User: The target is a DUF2384 domain-containing protein from Alphaproteobacteria.

Target sequence: MFRAVVRLFALWELTDEQASLLVDLPLRTFRRWKAGDLGRIDRDGKARLSNLMGIHKALRVIFSEPARGYRWIKAPNEAFGGRSALEIMLGGELTDLMRVRRYLDAERGSW

Starting nanobody, numbered sequentially: QVQLQESGGGLVQAGGSLRLSCAASGSTSSIEVMGWYRQAPGKQRELVAVILDAVTGYADSVKGRFTISRDNAKNTVYLQMDSLRPEDTAVYYCNADPGTEDSEDYWGQGTQVTVSS

Predicted starting complex, target first:
């Protein structure tokens, strides 16, 4: 799953610094894992990867064009106090990812 | 099952161009994300470029020089490589992601790209 999430980060046009925050890894460790030297993924890391993939899947359901979903994740959003969903996720906690995931899951029901 | 077949590799002078192709066959309807990886001698396999529908992503080392594109009618993904450098020398692998957590990625056999100085 780590490779799939790295491909997602490339599609989102994230820096390595931003990406490392989302998976809660030191930047050097993230770059090593990205280069193929993958270490052990603990329970928190698996939960982060699962939520990131869940956010991707929700965006694909809500937005028929992936580019619209990727613009949405970076755009200011009143539901997040004027911050973007990406800005919320960059807070670095698993619960930040879960907040965005839950918001999108609720929006799937209204879309 | 999905099969991936790369082509277009070869020897090229620095500053030159190559176009790689990856034809997908088999159960391709489940493929969501396709991309290119490369592995230089003594190094691990690294992401080069990725495409999902019309959205593309690139490794920093190739931005502005490489372009990934996709022909859905032919189930083929392309990598246009311009302004090639000796450090781009590697085996290039096509990759396809079936989009499910429990599925393994699909990989091609690889095509050698050699950039001479």
């Amino acid at each position: 799953m780590f490779r799939a999430v790295v491909r997602l980060f490339a599609l989102w046009e994230l820096t390595d610094e931003q990406a490392s925050l989302l998976v809660d890894l030191p930047l050097r460790t993230f770059r090593r894992w990205k280069a193929g030297d993958l270490g052990r993924i603990d329970r928190d890391g698996k939960a982060r990867l699962s939520n990131l993939m869940g956010i991707h899947k929700a965006l694909r359901v809500i937005f028929s064009e992936p580019a619209r979903g990727y613009r949405w994740i970076k755009a200011p959003n009143e539901a997040f106090g004027g911050r973007s969903a990406l800005e919320i996720m960059l807070g670095g906690e698993l619960t930040d990812l879960m907040r965005v995931r839950r918001y999108l899951d609720a929006e799937r029901g209204s879309w | 099952q999905v099969q991936l077949q790369e082509s277009g590799g070869g020897l090229v002078q620095a500053g030159g161009s190559l176009r790689l192709s990856c034809a997908a066959s088999g159960s391709t309807s489940s493929i969501e994300v396709m991309g290119w990886y490369r592995q230089a001698p003594g190094k691990q396999r690294e992401l080069v470029a990725v495409i999902l529908d019309a959205v593309t992503g690139y490794a920093d080392s190739v931005k502005g020089r490489f372009t990934i594109s996709r022909d859905n009618a032919k189930n083929t993904v392309y990598l246009q490589m311009d302004s090639l450098r000796p450090e781009d020398t590697a085996v290039y692998y096509c990759n396809a992601d079936p989009g499910t957590e429990d599925s393994e990625d699909y990989w091609g056999q690889g095509t050698q790209v050699t950039v001479s100085s």

All structures and binding outcomes here are predictions drawn from modeled interfaces, not measurements.

The nanobody's Asn95, in CDR3, hydrogen-bonds to the target's Arg7. What does N95W do?

Advisor: It is predicted to impair binding severely. No reliable pose emerges, perhaps because tryptophan is too bulky to replace that small polar contact.

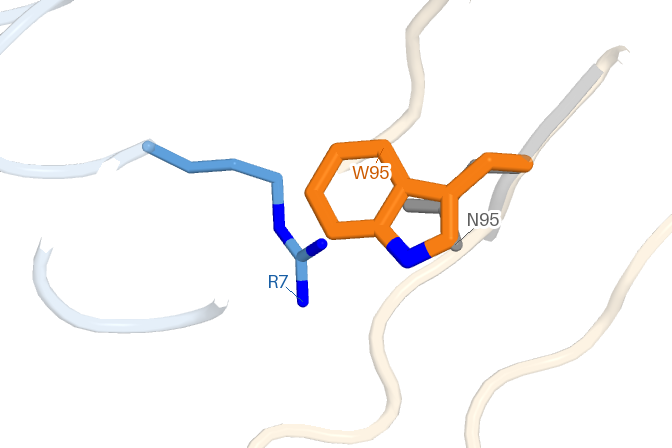
N95W overlaid on the reference pose near Arg7, with the old side chain gray, the new one orange and target residues blue. Dashes in these pictures mark polar contacts in a single prediction; the description keeps to bonds found in a majority of the models.

User: In CDR2, Leu52 packs against the target's Leu11, Arg60 and Pro66, and Asp53 against Pro66. What about L52W with D53W?

Advisor: The calculation strongly disfavors the pair and cannot place the nanobody with confidence. Two adjacent tryptophans may crowd this patch.

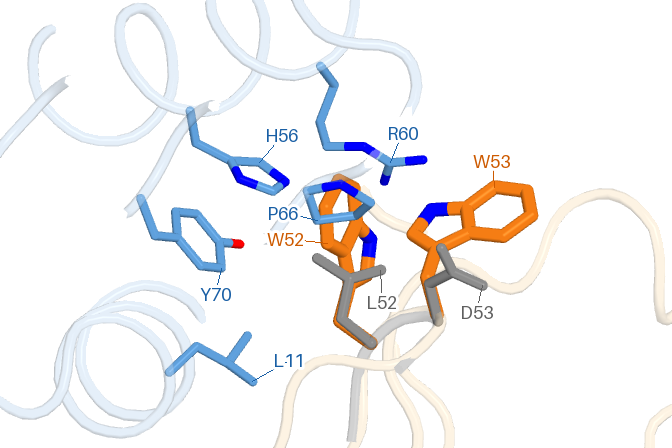
L52W and D53W overlaid on the reference pose near target Leu11, Arg60 and Pro66.

User: Next, N95S changes the partner of target Arg7, while E101Y replaces a CDR3 glutamate that grazes target Met1.

Advisor: The predicted effect is strongly negative. Tyr101 packs against the target's Met1 and Lys57, but Ser95 holds no steady contact. Losing the Arg7 hydrogen bond may matter, though the mutations are not separated.

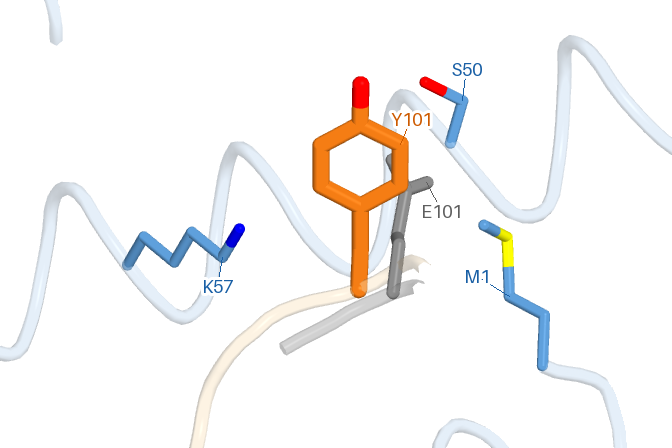
E101Y with target Met1, Ser50 and Lys57.

User: And L52Q alone, at the leucine touching target Leu11, Arg60 and Pro66?

Advisor: It is expected to reduce affinity sharply, and the pose is uncertain. A flexible amide probably packs poorly against leucine and proline.

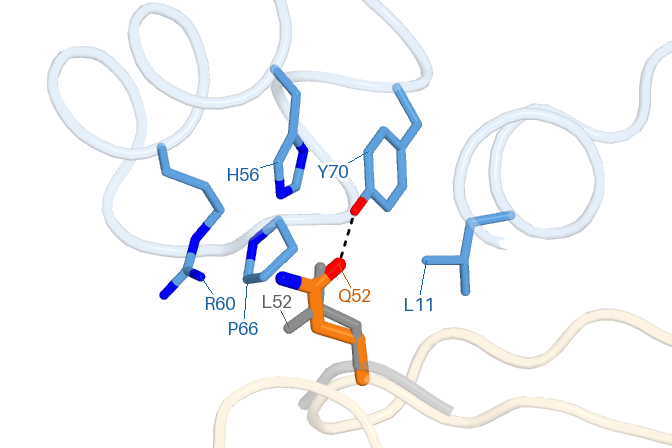
L52Q with target Leu11, Arg60, Pro66 and Tyr70.

User: CDR2's Val55 touches the target's Leu11, Pro66, Ala67 and Tyr70. What if V55L joins N95Y, at the Arg7 hydrogen bond?

Advisor: This variant is disfavored by the calculation. Leu55 keeps three partners but loses Leu11, Tyr95 packs against Arg7 without the hydrogen bond, and the nanobody's Val50 loses Arg7. Either mutation could be loosening the fit.

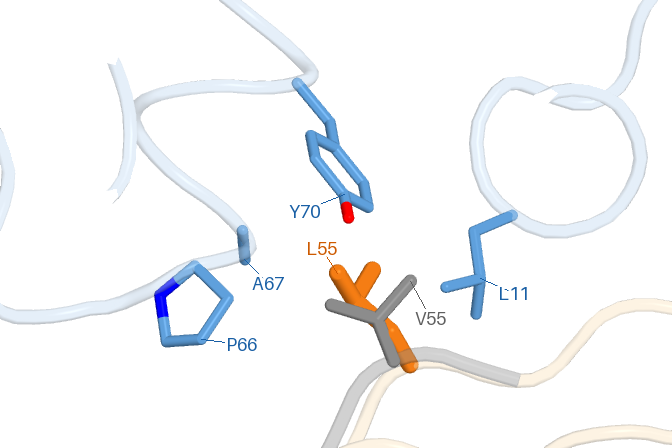
V55L with target Leu11, Pro66, Ala67 and Tyr70.

User: Asp97 in CDR3 forms a salt bridge with target Arg7. How does D97I fare?

Advisor: It is predicted to impair binding greatly, with no dependable pose. Isoleucine cannot balance arginine's positive charge, which is the likely cost.

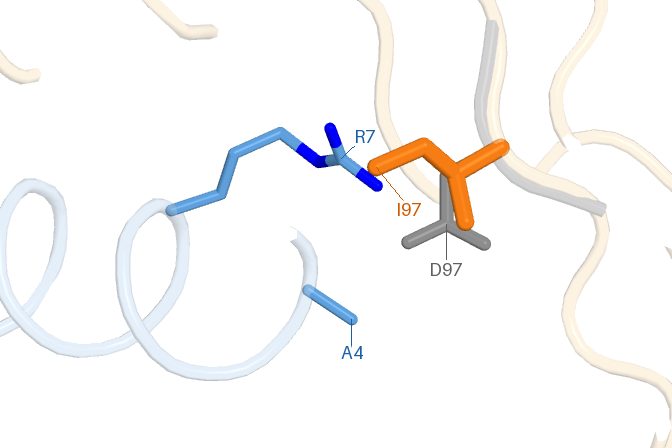
D97I overlaid on the reference pose near target Ala4 and Arg7.

User: Consider L52Y with T56Y. Leu52 rests on target Leu11, Arg60 and Pro66, while CDR2's Thr56 only brushes Ala10, Leu11 and Glu13.

Advisor: The predicted effect is heavily negative, and the placement is unreliable. There may be too little room for one or both tyrosines.

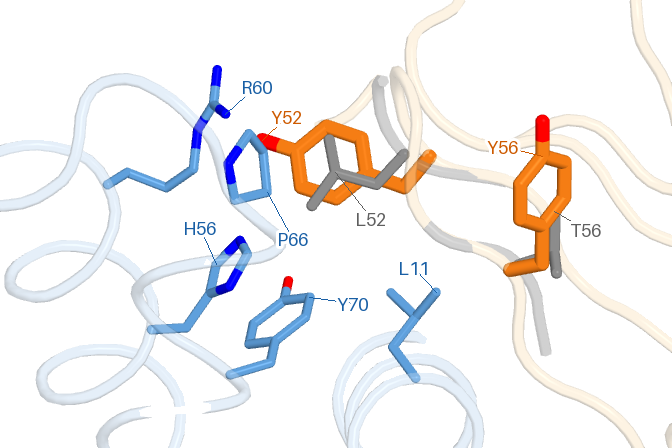
L52Y and T56Y with target Leu11, Arg60, Pro66 and Tyr70.

User: Val50 in CDR2 lies against the target's Arg7 and Leu11. What does V50L do?

Advisor: It is expected to reduce affinity substantially, leaving no trustworthy pose. Leucine is also hydrophobic but longer, which suggests a tight space.

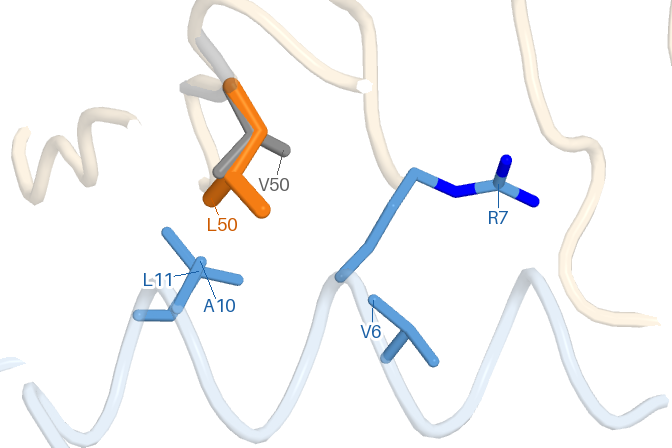
V50L overlaid on the reference pose near target Arg7, Ala10 and Leu11.

User: In CDR1, Glu32 hydrogen-bonds to target His56 and forms a salt bridge with Arg60, while Val33 skims Arg7. What about E32Q with V33E?

Advisor: The pair is strongly disfavored by the calculation, and no clear pose results. Removing the charge facing Arg60 or adding one near hydrophobic Leu11 could be responsible.

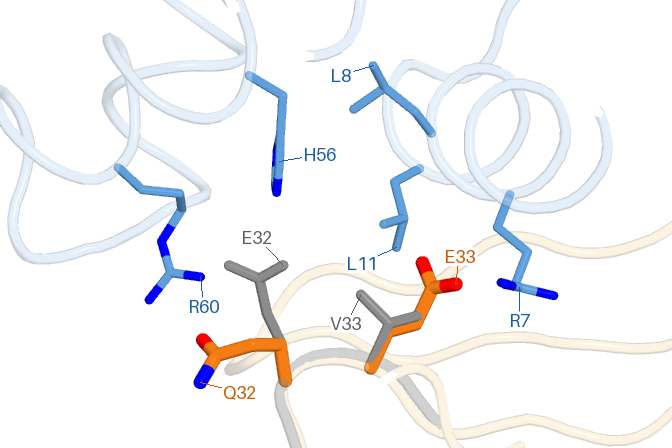
E32Q and V33E overlaid on the reference pose near target Arg7, Leu11, His56 and Arg60.

User: V33Y and E101S replace residues lightly touching the target's Arg7 and Met1, respectively. What happens?

Advisor: Together they are predicted to impair binding markedly. Tyr33 packs against target Leu11 and hydrogen-bonds to His56, while Ser101 has no lasting contact. These contacts do not explain so large a drop.

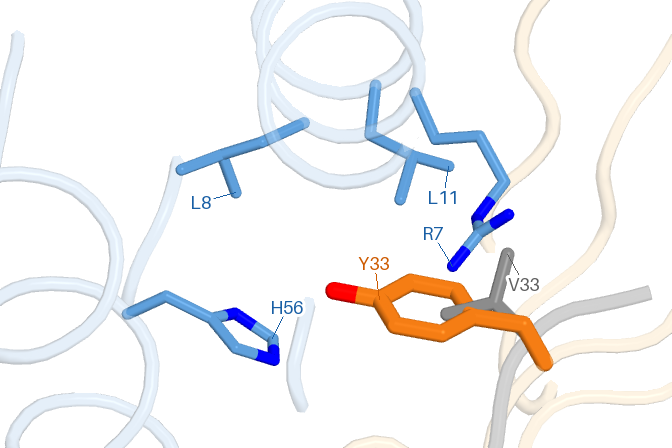
V33Y with target Arg7, Leu8, Leu11 and His56.

User: What about T56I alone, where threonine brushes target Ala10, Leu11 and Glu13?

Advisor: The predicted effect is sharply negative, with an unresolved pose. Threonine's faint contacts offer little explanation, though its hydroxyl or small size may suit the loop.

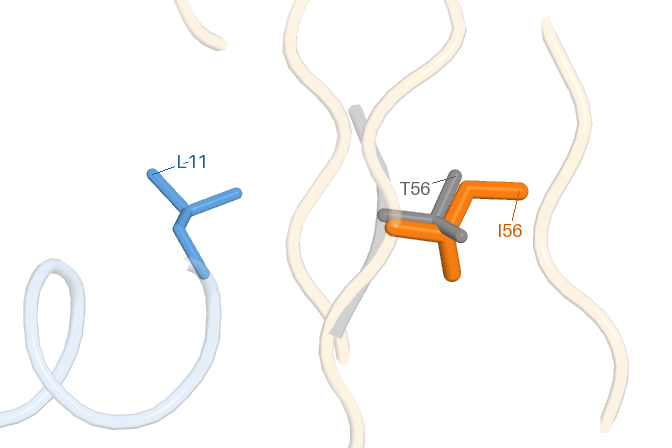
T56I with target Leu11.

User: CDR2's Gly57 just reaches target Ala10 and Leu11, and Glu101 grazes Met1. How do G57Y and E101Q fare together?

Advisor: They are expected to reduce affinity greatly, and no convincing pose forms. Tyrosine may not fit where glycine sat, but the lost charge could also contribute.

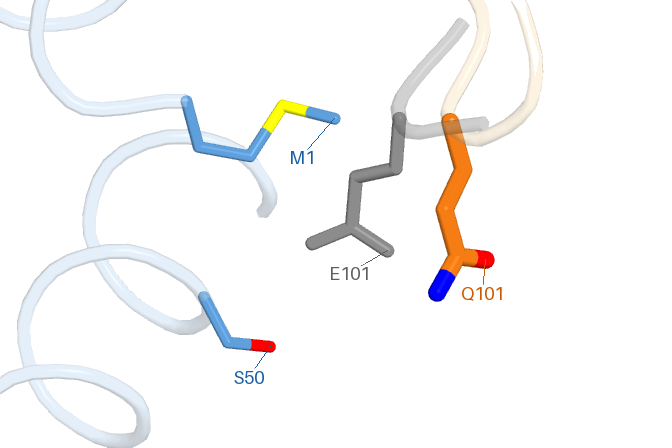
E101Q overlaid on the reference pose near target Met1 and Ser50.

User: V50W with D97Q alters the valine on target Arg7 and Leu11 and the aspartate paired with Arg7. What is the result?

Advisor: The calculation strongly disfavors it and finds no secure placement. Added bulk at 50 and lost charge at 97 are both plausible causes, consistent with V50L and D97I.

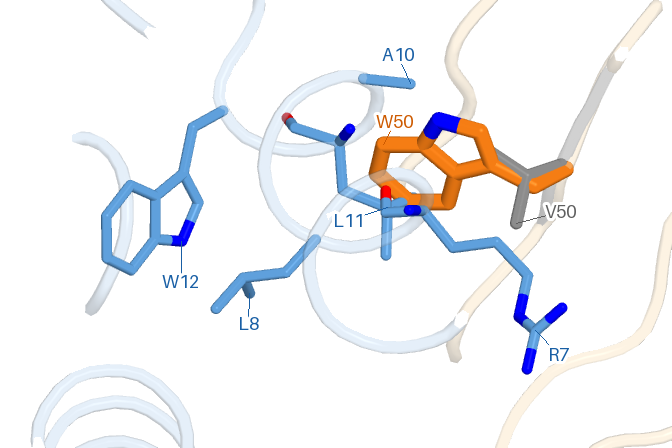
V50W overlaid on the reference pose near target Arg7, Leu11 and Trp12.

User: Now take L52H with V55P. Both original residues touch target Leu11 and Pro66, with Leu52 also reaching Arg60, and Val55 reaching Ala67 and Tyr70.

Advisor: The pair is predicted to improve binding and becomes the reference. His52 keeps leucine's partners and adds packing and a hydrogen bond with Tyr70. Pro55 retains only Ala67 and Tyr70, and the nanobody's Tyr37 gains target Arg3. Histidine's compact ring may combine packing and polarity in a way glutamine and larger rings cannot, though its effect is not isolated.

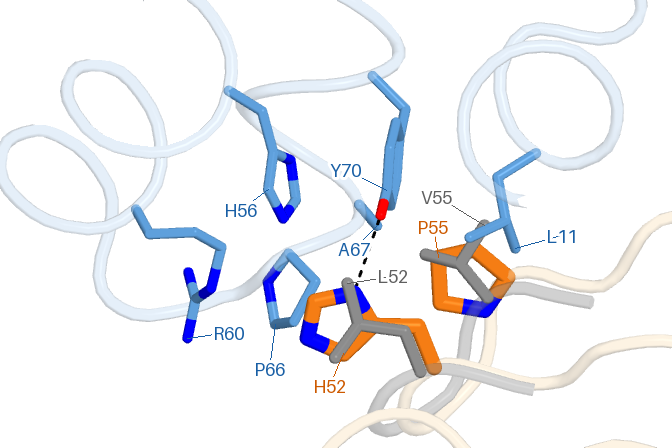
L52H and V55P with target Leu11, Arg60, Pro66, Ala67 and Tyr70.

User: Gly99 in CDR3 has no steady contact with the target. What does G99M do?

Advisor: It is expected to enhance affinity, so it joins the reference. Met99 packs against the target's Ala4, Arg7 and Leu8, probably covering unused helix surface with its flexible, nonpolar chain. Nanobody Glu32 and Glu101 gain hydrogen bonds to target His56 and Ser50, and Val33 settles against Leu11. Meanwhile, nanobody Tyr37 loses Arg3 and Leu47 loses Arg7.

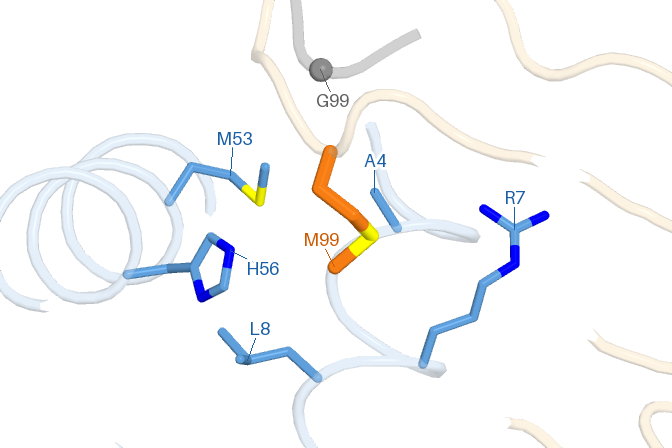
G99M with target Ala4, Arg7 and Leu8.

User: Val33 now rests on target Leu11, and Pro55 on Ala67 and Tyr70. What about V33T with P55V?

Advisor: The predicted effect is positive, and both enter the reference. Val55 regains Leu11, while Thr33 only skims Arg7 and Leu11. The nanobody's Tyr37 and Leu47 recover their contacts. Glu32 packs against target His56 but loses its Arg60 salt bridge, and Met99 loses Leu8. Restored hydrophobic packing may outweigh those losses, but neither mutation can take sole credit.

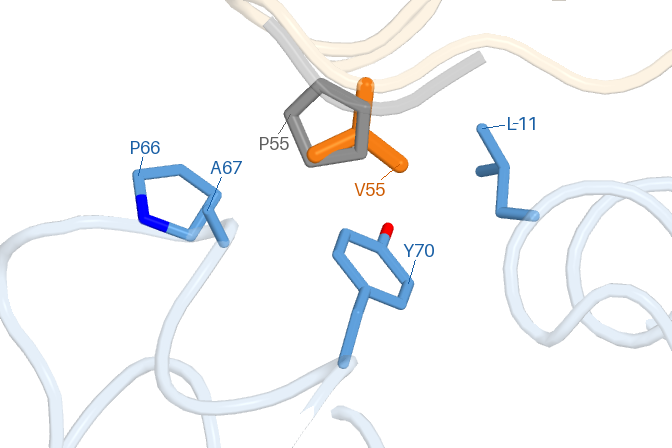
P55V with target Leu11, Pro66, Ala67 and Tyr70.

User: And G57S, at the glycine just reaching target Ala10 and Leu11?

Advisor: Predicted binding is essentially unchanged, so the reference keeps glycine. Ser57 packs against both and hydrogen-bonds to Ala10's backbone. Nanobody Glu32 and Met99 recover their lost contacts, but Glu32's packing on His56 and Tyr37's on Arg3 disappear, and Gln44 shifts from target Gly36 to Ala35. Gains and losses may cancel.

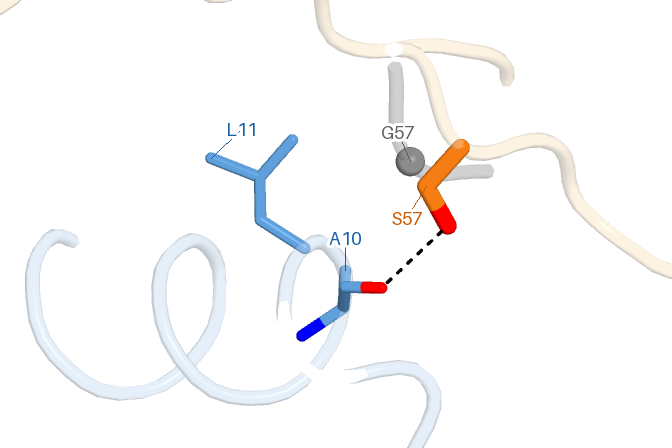
G57S with target Ala10 and Leu11.

User: What about T56I with G57D? Both old residues lightly touch target Ala10 and Leu11, and Thr56 also brushes Glu13.

Advisor: This variant is predicted to impair binding severely and has no reliable pose. T56I was already strongly disfavored in the starting design, so the aspartate's share is unclear.

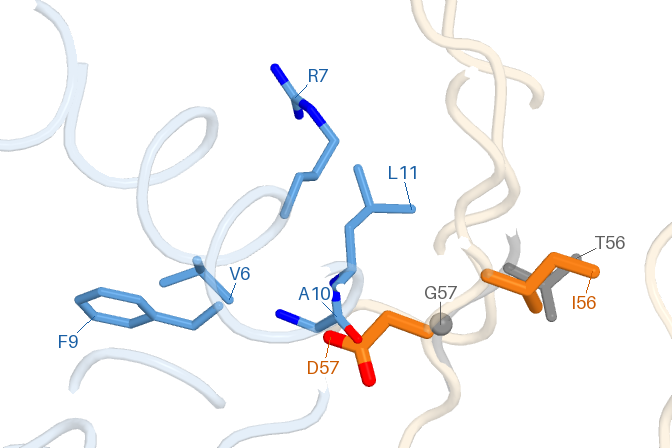
T56I and G57D overlaid on the reference pose near target Arg7, Ala10 and Leu11.

User: Which design is best overall, and what does this target want?

Advisor: The best carries V33T, L52H and G99M, with valine restored at 55. It is predicted to bind far better than the start, with a confidently modeled interface.

Its sequence: QVQLQESGGGLVQAGGSLRLSCAASGSTSSIETMGWYRQAPGKQRELVAVIHDAVTGYADSVKGRFTISRDNAKNTVYLQMDSLRPEDTAVYYCNADPMTEDSEDYWGQGTQVTVSS

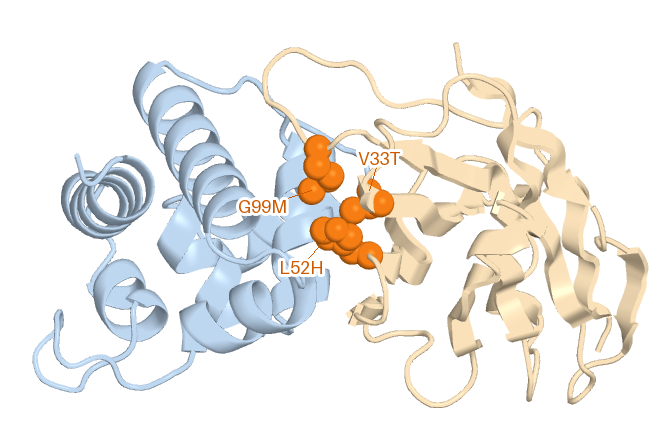
The final complex, with the target pale blue, the nanobody pale orange and side chains differing from the start as orange spheres.

The predictions favor surrounding the target's Arg7 with polar and acidic nanobody residues: Tyr37 and Asn95 for hydrogen bonds, and Asp97 and Asp105 for salt bridges. Around target Leu11 and Tyr70, they favor compact packing from Val50 and Val55, plus a small hydrogen-bonding ring at 52, as histidine provides.

They also favor nonpolar Met99 against target Ala4, and keeping Glu32 by His56 and Arg60 and Glu101 by Ser50, although those glutamates were only changed in pairs. Small residues appear to suit nanobody positions 33, 56 and 57.

The changes to avoid, by these predictions, are extra bulk at 50 or 95, glutamine at 52, isoleucine at 56, loss of the charge at 97, and probably large aromatics in CDR2.